The target is an archaeal plasmid stabilization protein.

Target sequence: MKTVKVVLSPEAEEAYKELNKKAKNSKAEKAILNSINKKTELIKENIHYGNPIPKKLIPKEYKEKYGITNLFRVKLSHYWRMLYSLVDGETKIEILAFVLDIVDHPDYNKKFGYKKK

Starting minibinder sequence: DAIEASEEVARRLRDPSISAETRSELYSIAIDLVRRLLGQGDPRSLREARDLLREMMESSPKGRIKAYLVIQEARNGDASPEDARRLRKIAALL

Predicted complex (target, then binder):
Amino acid sequence: MKTVKVVLSPEAEEAYKELNKKAKNSKAEKAILNSINKKTELIKENIHYGNPIPKKLIPKEYKEKYGITNLFRVKLSHYWRMLYSLVDGETKIEILAFVLDIVDHPDYNKKFGYKKK
Amino acid sequence: DAIEASEEVARRLRDPSISAETRSELYSIAIDLVRRLLGQGDPRSLREARDLLREMMESSPKGRIKAYLVIQEARNGDASPEDARRLRKIAALL
Repeated sequence: MKTVKVVLSPEAEEAYKELNKKAKNSKAEKAILNSINKKTELIKENIHYGNPIPKKLIPKEYKEKYGITNLFRVKLSHYWRMLYSLVDGETKIEILAFVLDIVDHPDYNKKFGYKKK
Repeated sequence: DAIEASEEVARRLRDPSISAETRSELYSIAIDLVRRLLGQGDPRSLREARDLLREMMESSPKGRIKAYLVIQEARNGDASPEDARRLRKIAALL
């Protein structure tokens, strides 16, 4: 049985930190934060928890920056999305769930749903 | 010593001819060296840890993810509080 660790990209970590700040005074941001924490635990229990995104639909920026070959989407509270990829960890018995982004719906659409010139 | 080993690993990572397998092994070694350099804590060791992390990030997309693993390890409390503080300062400079 392989060990699973969750690793946040700098972008995902920044989003997480901002949500932490805002959660003190916002029910919405607290719900999003709790959703992230809950879904992170579900991924550790089942690395295929997220919905797979077809390889050809993976944003070019992710492939260029992180060299990923798979991507999963997780629905969070308030229409936010968490995007992760499964990659080899520090050892052969370790798998990383590498979280590339934690985004609201407009930012998600910018990355996946709409091409801009 | 750890600084000398780190400089050698960085040199090898810059070699475009190394195999993907060798590169992956070098990342594992680099992670251990960063941990050791952080534990030493002197300014030269900390600068070398920063440089090795940067080299990993610039080496390949996989190296970038491996560097983030080490950085997050400190933030999650897997390292000593002092090492975590040192690593966070280095990560902010990257």

All structures and effects on binding described here were computational predictions, not measurements.

The first design combined I31->A and P61->A in the binder. I31 had rested against target E90, and P61 against target Y66 and G67. Predicted binding held, and the starting sequence remained the best design so far. A31 only grazed E90, A61 kept Y66 alone, and binder R64 and I65 lost some packing, so these contacts appeared dispensable.

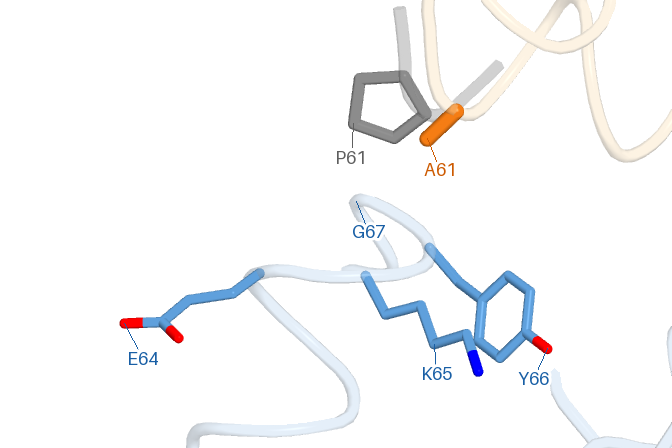
P61->A beside target E64, K65, Y66 and G67, with the old side chain in gray, the new one in orange and target residues in blue. Dashes in these pictures mark polar contacts in a single prediction; only those that persist from model to model count as bonds in the text.

R64->K and Q72->H changed two residues of binder helix 4. R64 had hydrogen-bonded to the backbone of target K65 and leaned on Y66, while Q72 had bonded to the backbone of target V6 and L8 and touched V7. The pair probably impaired binding. The binder could no longer be placed reliably, so there were no new contacts to explain the loss.

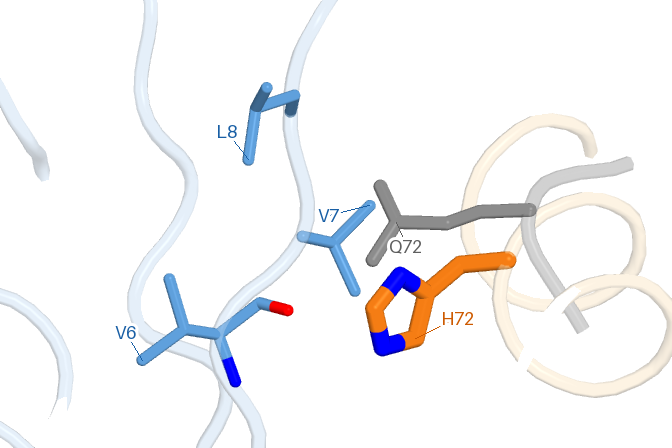
Q72->H beside target V6, V7 and L8.

Q72->M removed the amide that bonded to the target strand, and R75->N replaced an arginine that formed a salt bridge with target E13 near the like-charged K17. In silico, the substitutions lowered affinity sharply. Again no dependable binding position emerged. Methionine cannot reproduce glutamine's hydrogen bonds, a plausible cause, although the two changes were not separated.

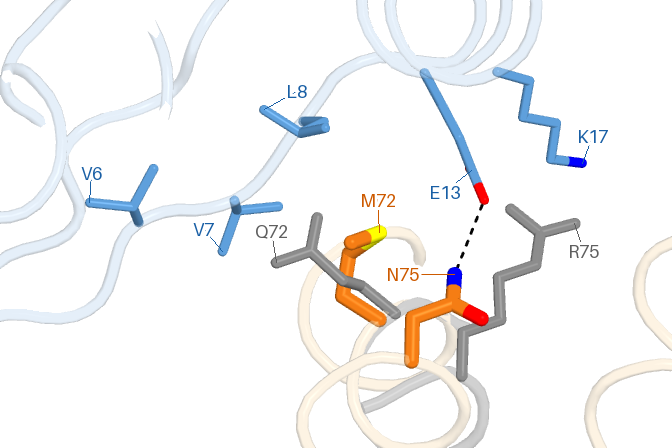
Q72->M and R75->N with target V6, V7, L8, E13 and K17.

R75->G removed the side chain paired with target E13, while K89->R changed a binder helix 5 residue with no lasting target contact. The design was predicted to be affinity-neutral and was not kept. Neither new residue engaged the target. The E13 salt bridge thus seemed expendable, perhaps because repulsion from target K17 offset it, which cast suspicion on Q72->M in the preceding design.

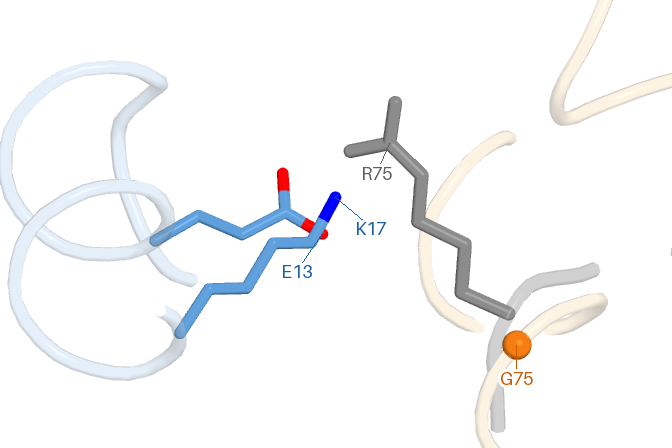
R75->G with target E13 and K17.

I31->M came with L69->A. Binder I31 had touched target E90, and L69 had lain against V7 and L96 on the target's strands. Predicted affinity increased, and both substitutions were carried forward. M31 still met E90, while A69 retained only V7. Flexible methionine may have fitted the loop better, or the small alanine may have let helix 4 settle more comfortably; neither was tested alone.

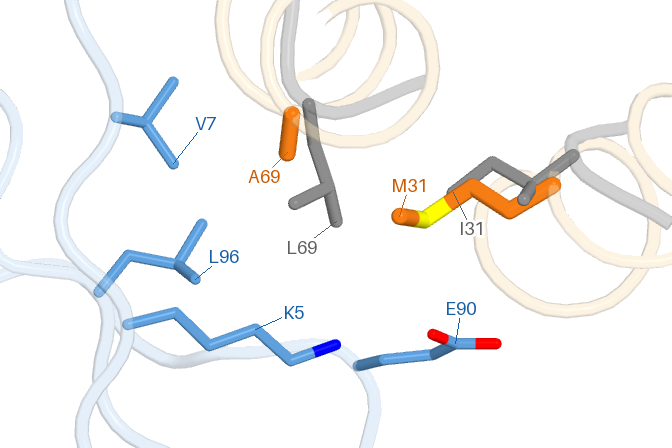
L69->A and I31->M with target K5, V7, E90 and L96.

L87->M altered a residue in binder helix 5 that made no persistent contact with the target. This form was predicted to bind better than the best design so far and replaced it. M87 also stayed off the target, but binder Q72 shifted its packing from target V7 to L8 and lost its bond to V6. An indirect effect was possible, though the contacts did not explain the gain.

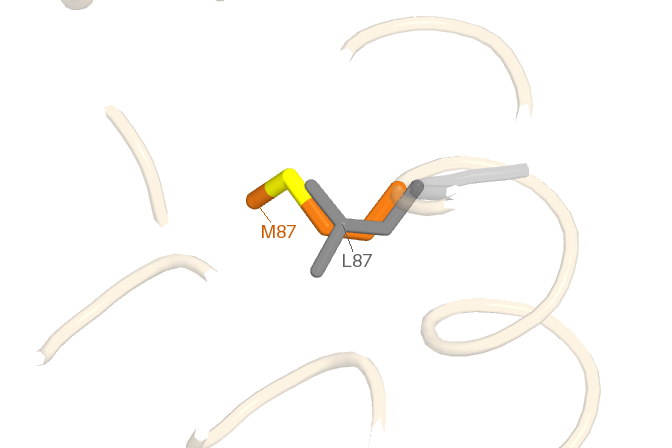
L87->M, with no target residue near enough to draw.

S28->H and M31->N changed binder helix 2, where S28 had hydrogen-bonded to the backbone of target E90 and M31 had pressed against the same residue. Modelled binding worsened. H28 scarcely reached E90, although N31 formed a hydrogen bond to it and binder K66 gained one to the backbone of target D88. Histidine's bulk or the loss of nonpolar packing at 31 may have outweighed those new bonds.

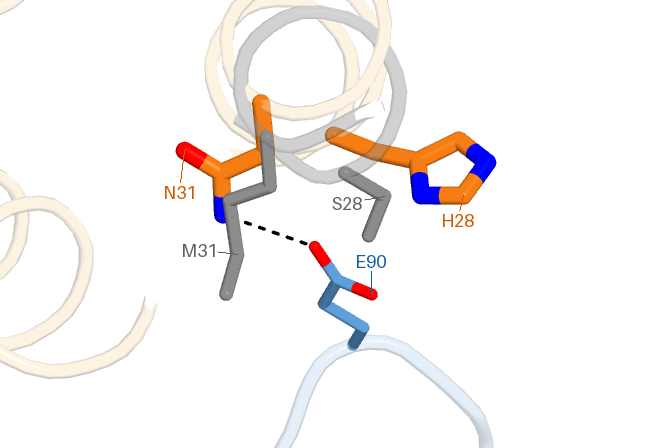
S28->H and M31->N beside target E90.

R35->H was paired with Q72->N. Binder R35 had formed a salt bridge with target E90 while lying near K5, and Q72 had both touched target L8 and bonded to its backbone. Together, the substitutions probably impaired binding severely. H35 lost hold of the target, and the shorter N72 kept the L8 hydrogen bond without the packing. Either loss could have contributed.

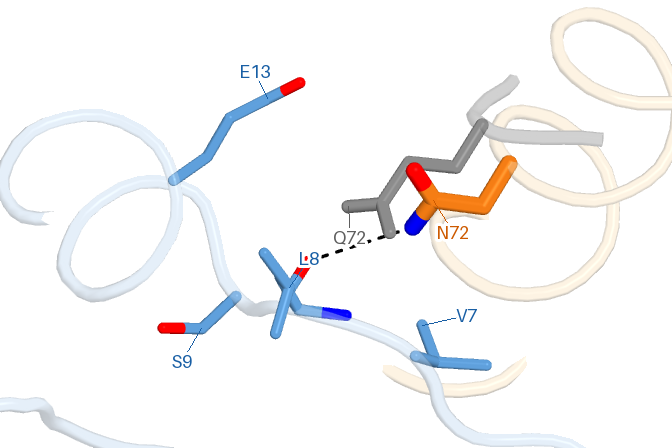
Q72->N with target V7, L8, S9 and E13.

R35->N and Y68->N replaced the binder's salt-bridge partner for target E90 and an aromatic ring lying against target P10 and F98. Computed affinity fell steeply. N35 made no stable contact, and N68 reached only P10. Added contacts from binder I65, K66 and Q72 did not compensate, suggesting that the charge pair, the ring's cover of hydrophobic F98, or both mattered more.

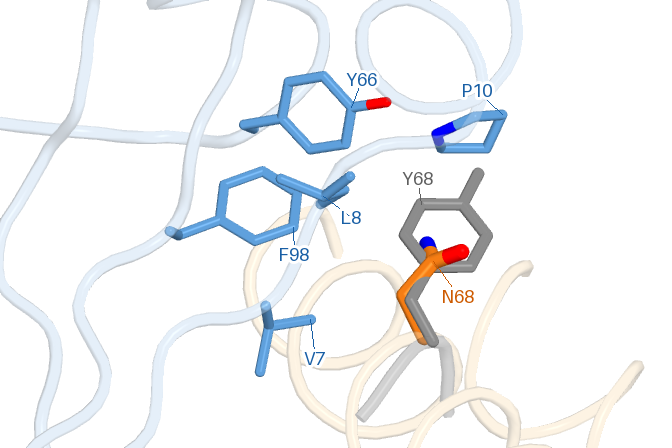
Y68->N with target V7, L8, P10, Y66 and F98.

Q72->N was then made alone, shortening the binder side chain that touched and hydrogen-bonded to target L8. The substitution was predicted to be affinity-reducing. N72 kept the backbone bond but lay against target V7 instead, so glutamine's extra methylene probably gave a better fit to the strand. The loss was smaller than when R35->H accompanied it, implying that R35 made its own contribution.

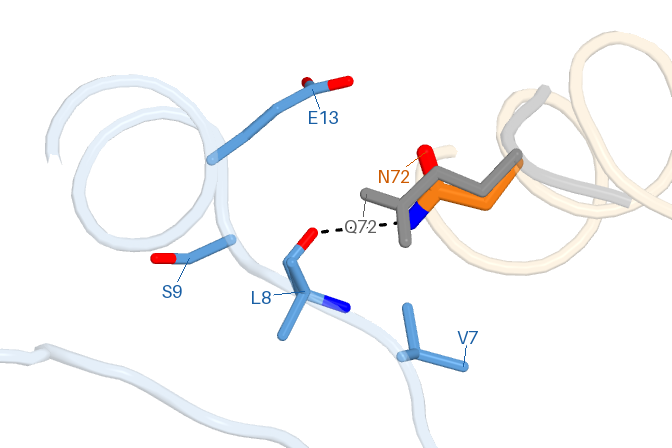
Q72->N beside target V7, L8, S9 and E13.

M31->R and I65->W changed the binder methionine beside target E90 and the isoleucine nestled against target Y66 and F98. Predicted affinity dropped far below that of the best design so far. The binder's placement became uncertain, leaving no contacts to interpret. Tryptophan may have been too large for the space by those rings, but the new charge at 31 could also have been responsible.

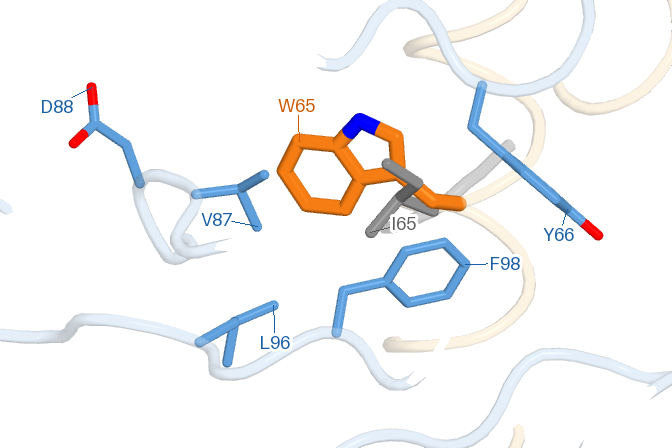
I65->W with target Y66, V87, D88, L96 and F98.

R35->F and Y68->F replaced the binder arginine paired with target E90 and the tyrosine over target P10 and F98. In the predictions, this form performed much worse than the best design so far. F68 preserved both ring contacts and added target Y66, whereas F35 did not engage the target. The missing salt bridge was the likelier cause, although a role for the tyrosine hydroxyl was not excluded.

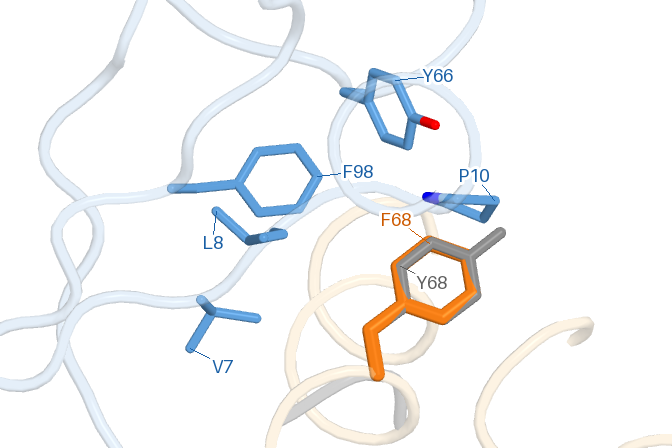
Y68->F with target V7, L8, P10, Y66 and F98.

R64->S and Q72->R altered two binder residues that bonded to the target backbone, at K65 and L8 respectively. Predicted binding worsened greatly. S64 still touched target Y66 but lost the K65 bond, and R72 traded its L8 contacts for a backbone bond to target V6. Serine was probably too short, or arginine too long, to preserve the earlier geometry.

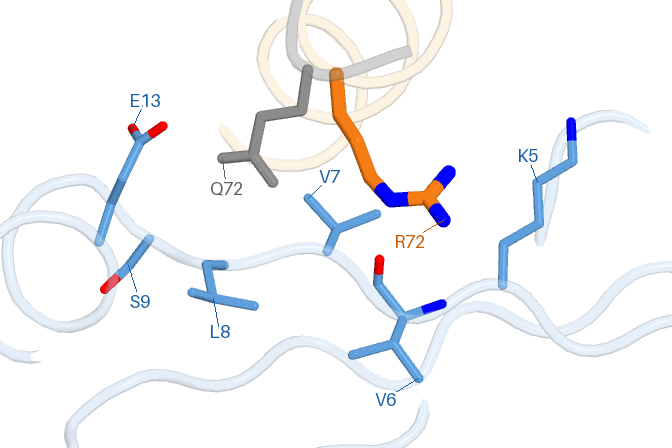
Q72->R with target K5, V6, V7, L8, S9 and E13.

A69->E and Q72->V changed the binder alanine against target V7 and the glutamine bonded to target L8. The pair probably weakened binding by a wide margin. E69 touched target L96 and formed a salt bridge with K5, but sat near the acidic E90 and E94. V72 met target V7 without a hydrogen bond, and binder S28 lost its bond to E90. Charge repulsion and the missing L8 bond were both plausible causes.

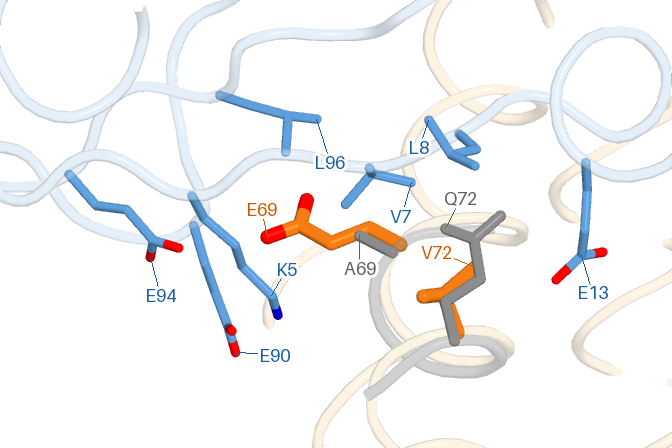
A69->E and Q72->V with target K5, V7, L8, E13, E90, E94 and L96.

D32->Q neutralized a binder aspartate that had sat close to the negative charge of target E90. In silico, affinity rose, and this became the best design so far. Q32 hardly contacted E90, so relief of repulsion was the likely benefit. Binder I65 also regained contact with target V87, but that had occurred in several poorer designs too.

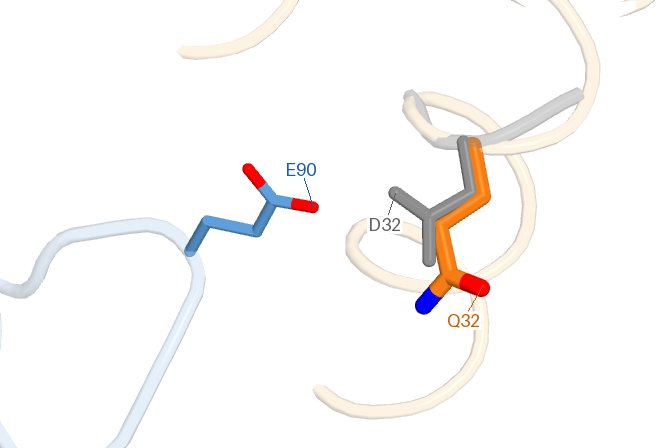
D32->Q beside target E90.

A10->G removed a methyl group from binder helix 1, at a position with no regular target contact. It was computed to be affinity-neutral and was not retained. G10 likewise stayed out of the interface, and glycine's tendency to loosen helices had no evident consequence.

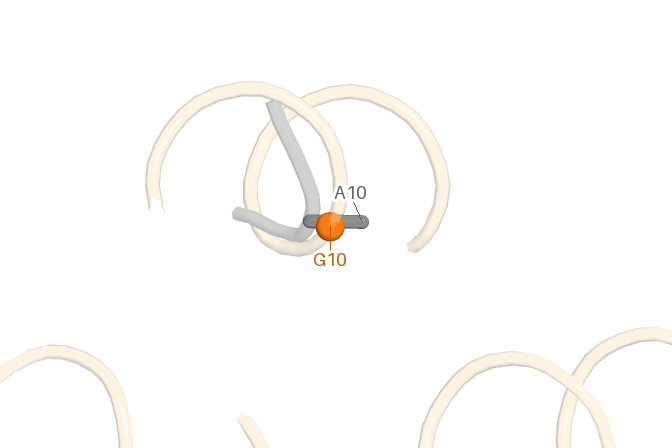
A10->G, with no target residue close enough to show.

S28->A and K66->L replaced two binder side chains that hydrogen-bonded to the backbone of a target loop, at E90 and G89 respectively. Predicted affinity increased over the best design so far, and both were kept. A28 only brushed E90, while L66 lay against G89. Nonpolar packing on the glycine may have been worth more than hydrogen bonds that compete with water, or alanine may have steadied helix 2. Their shares could not be separated.

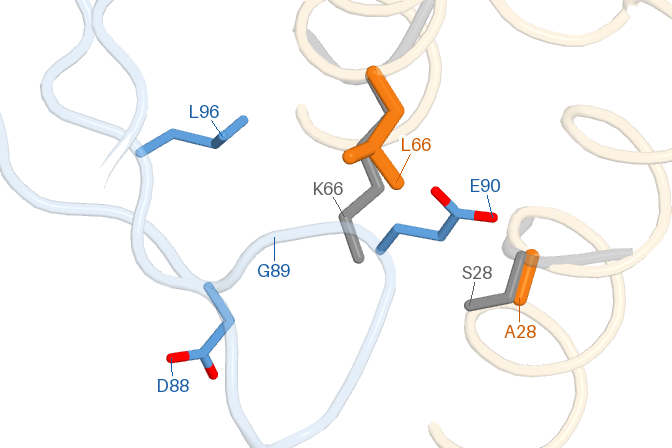
K66->L and S28->A with target D88, G89, E90 and L96.

E4->R and A10->G changed two residues of binder helix 1, neither in sustained contact with the target. This form was predicted to perform on a par with the best design so far and was not adopted. Neither new residue engaged the target, which probably explained why even a charge reversal mattered little.

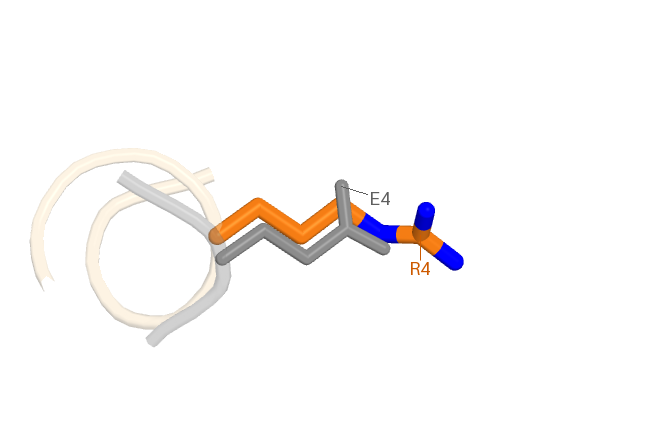
E4->R, with no target residue near enough to draw.

The best design overall carried S28->A, I31->M, D32->Q, K66->L, L69->A and L87->M. It was predicted to bind far better than the start, with a confidently modelled interface.

Final sequence: DAIEASEEVARRLRDPSISAETRSELYAIAMQLVRRLLGQGDPRSLREARDLLREMMESSPKGRILAYAVIQEARNGDASPEDARRMRKIAALL

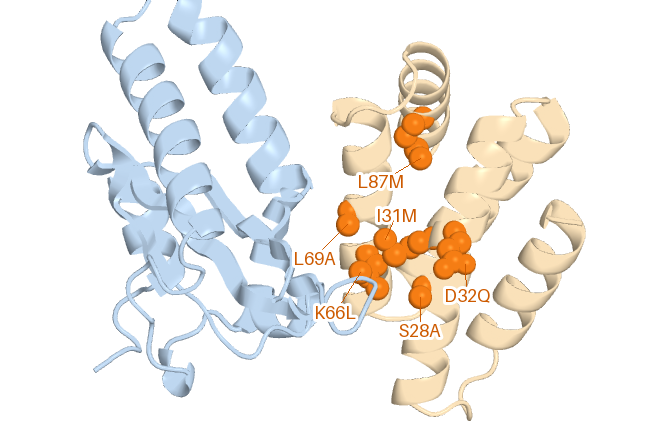
The whole final complex, with the target in pale blue, the binder in pale orange and side chains that differ from the start as orange spheres.

The predictions favored a binder whose helix 4 laid nonpolar side chains across the target, with I65 against target Y66, V87 and F98, and an aromatic ring at 68 against target P10, Y66 and F98. Backbone hydrogen bonds flanked this patch, from binder R64 to target K65 and from binder Q72 to target L8. Glutamine at 72 had the firmest support, since every design replacing it fared worse, including asparagine alone. Binder positions 64, 65 and 68 were changed only in pairs. Binder P61 and R75 appeared replaceable, and the final salt bridge from binder E73 to target K5 went untested.

Around the target's G89 and E90 loop, the predictions favored arginine at binder position 35 for its salt bridge and a neutral residue at 32. On paired evidence, they also favored alanine at 28, methionine at 31 and leucine at 66, along with a small alanine at 69 facing target V7. They disfavored designs that put acidic side chains near target E90, gave up binder R35 or Q72, made position 31 polar or charged, or placed tryptophan at 65.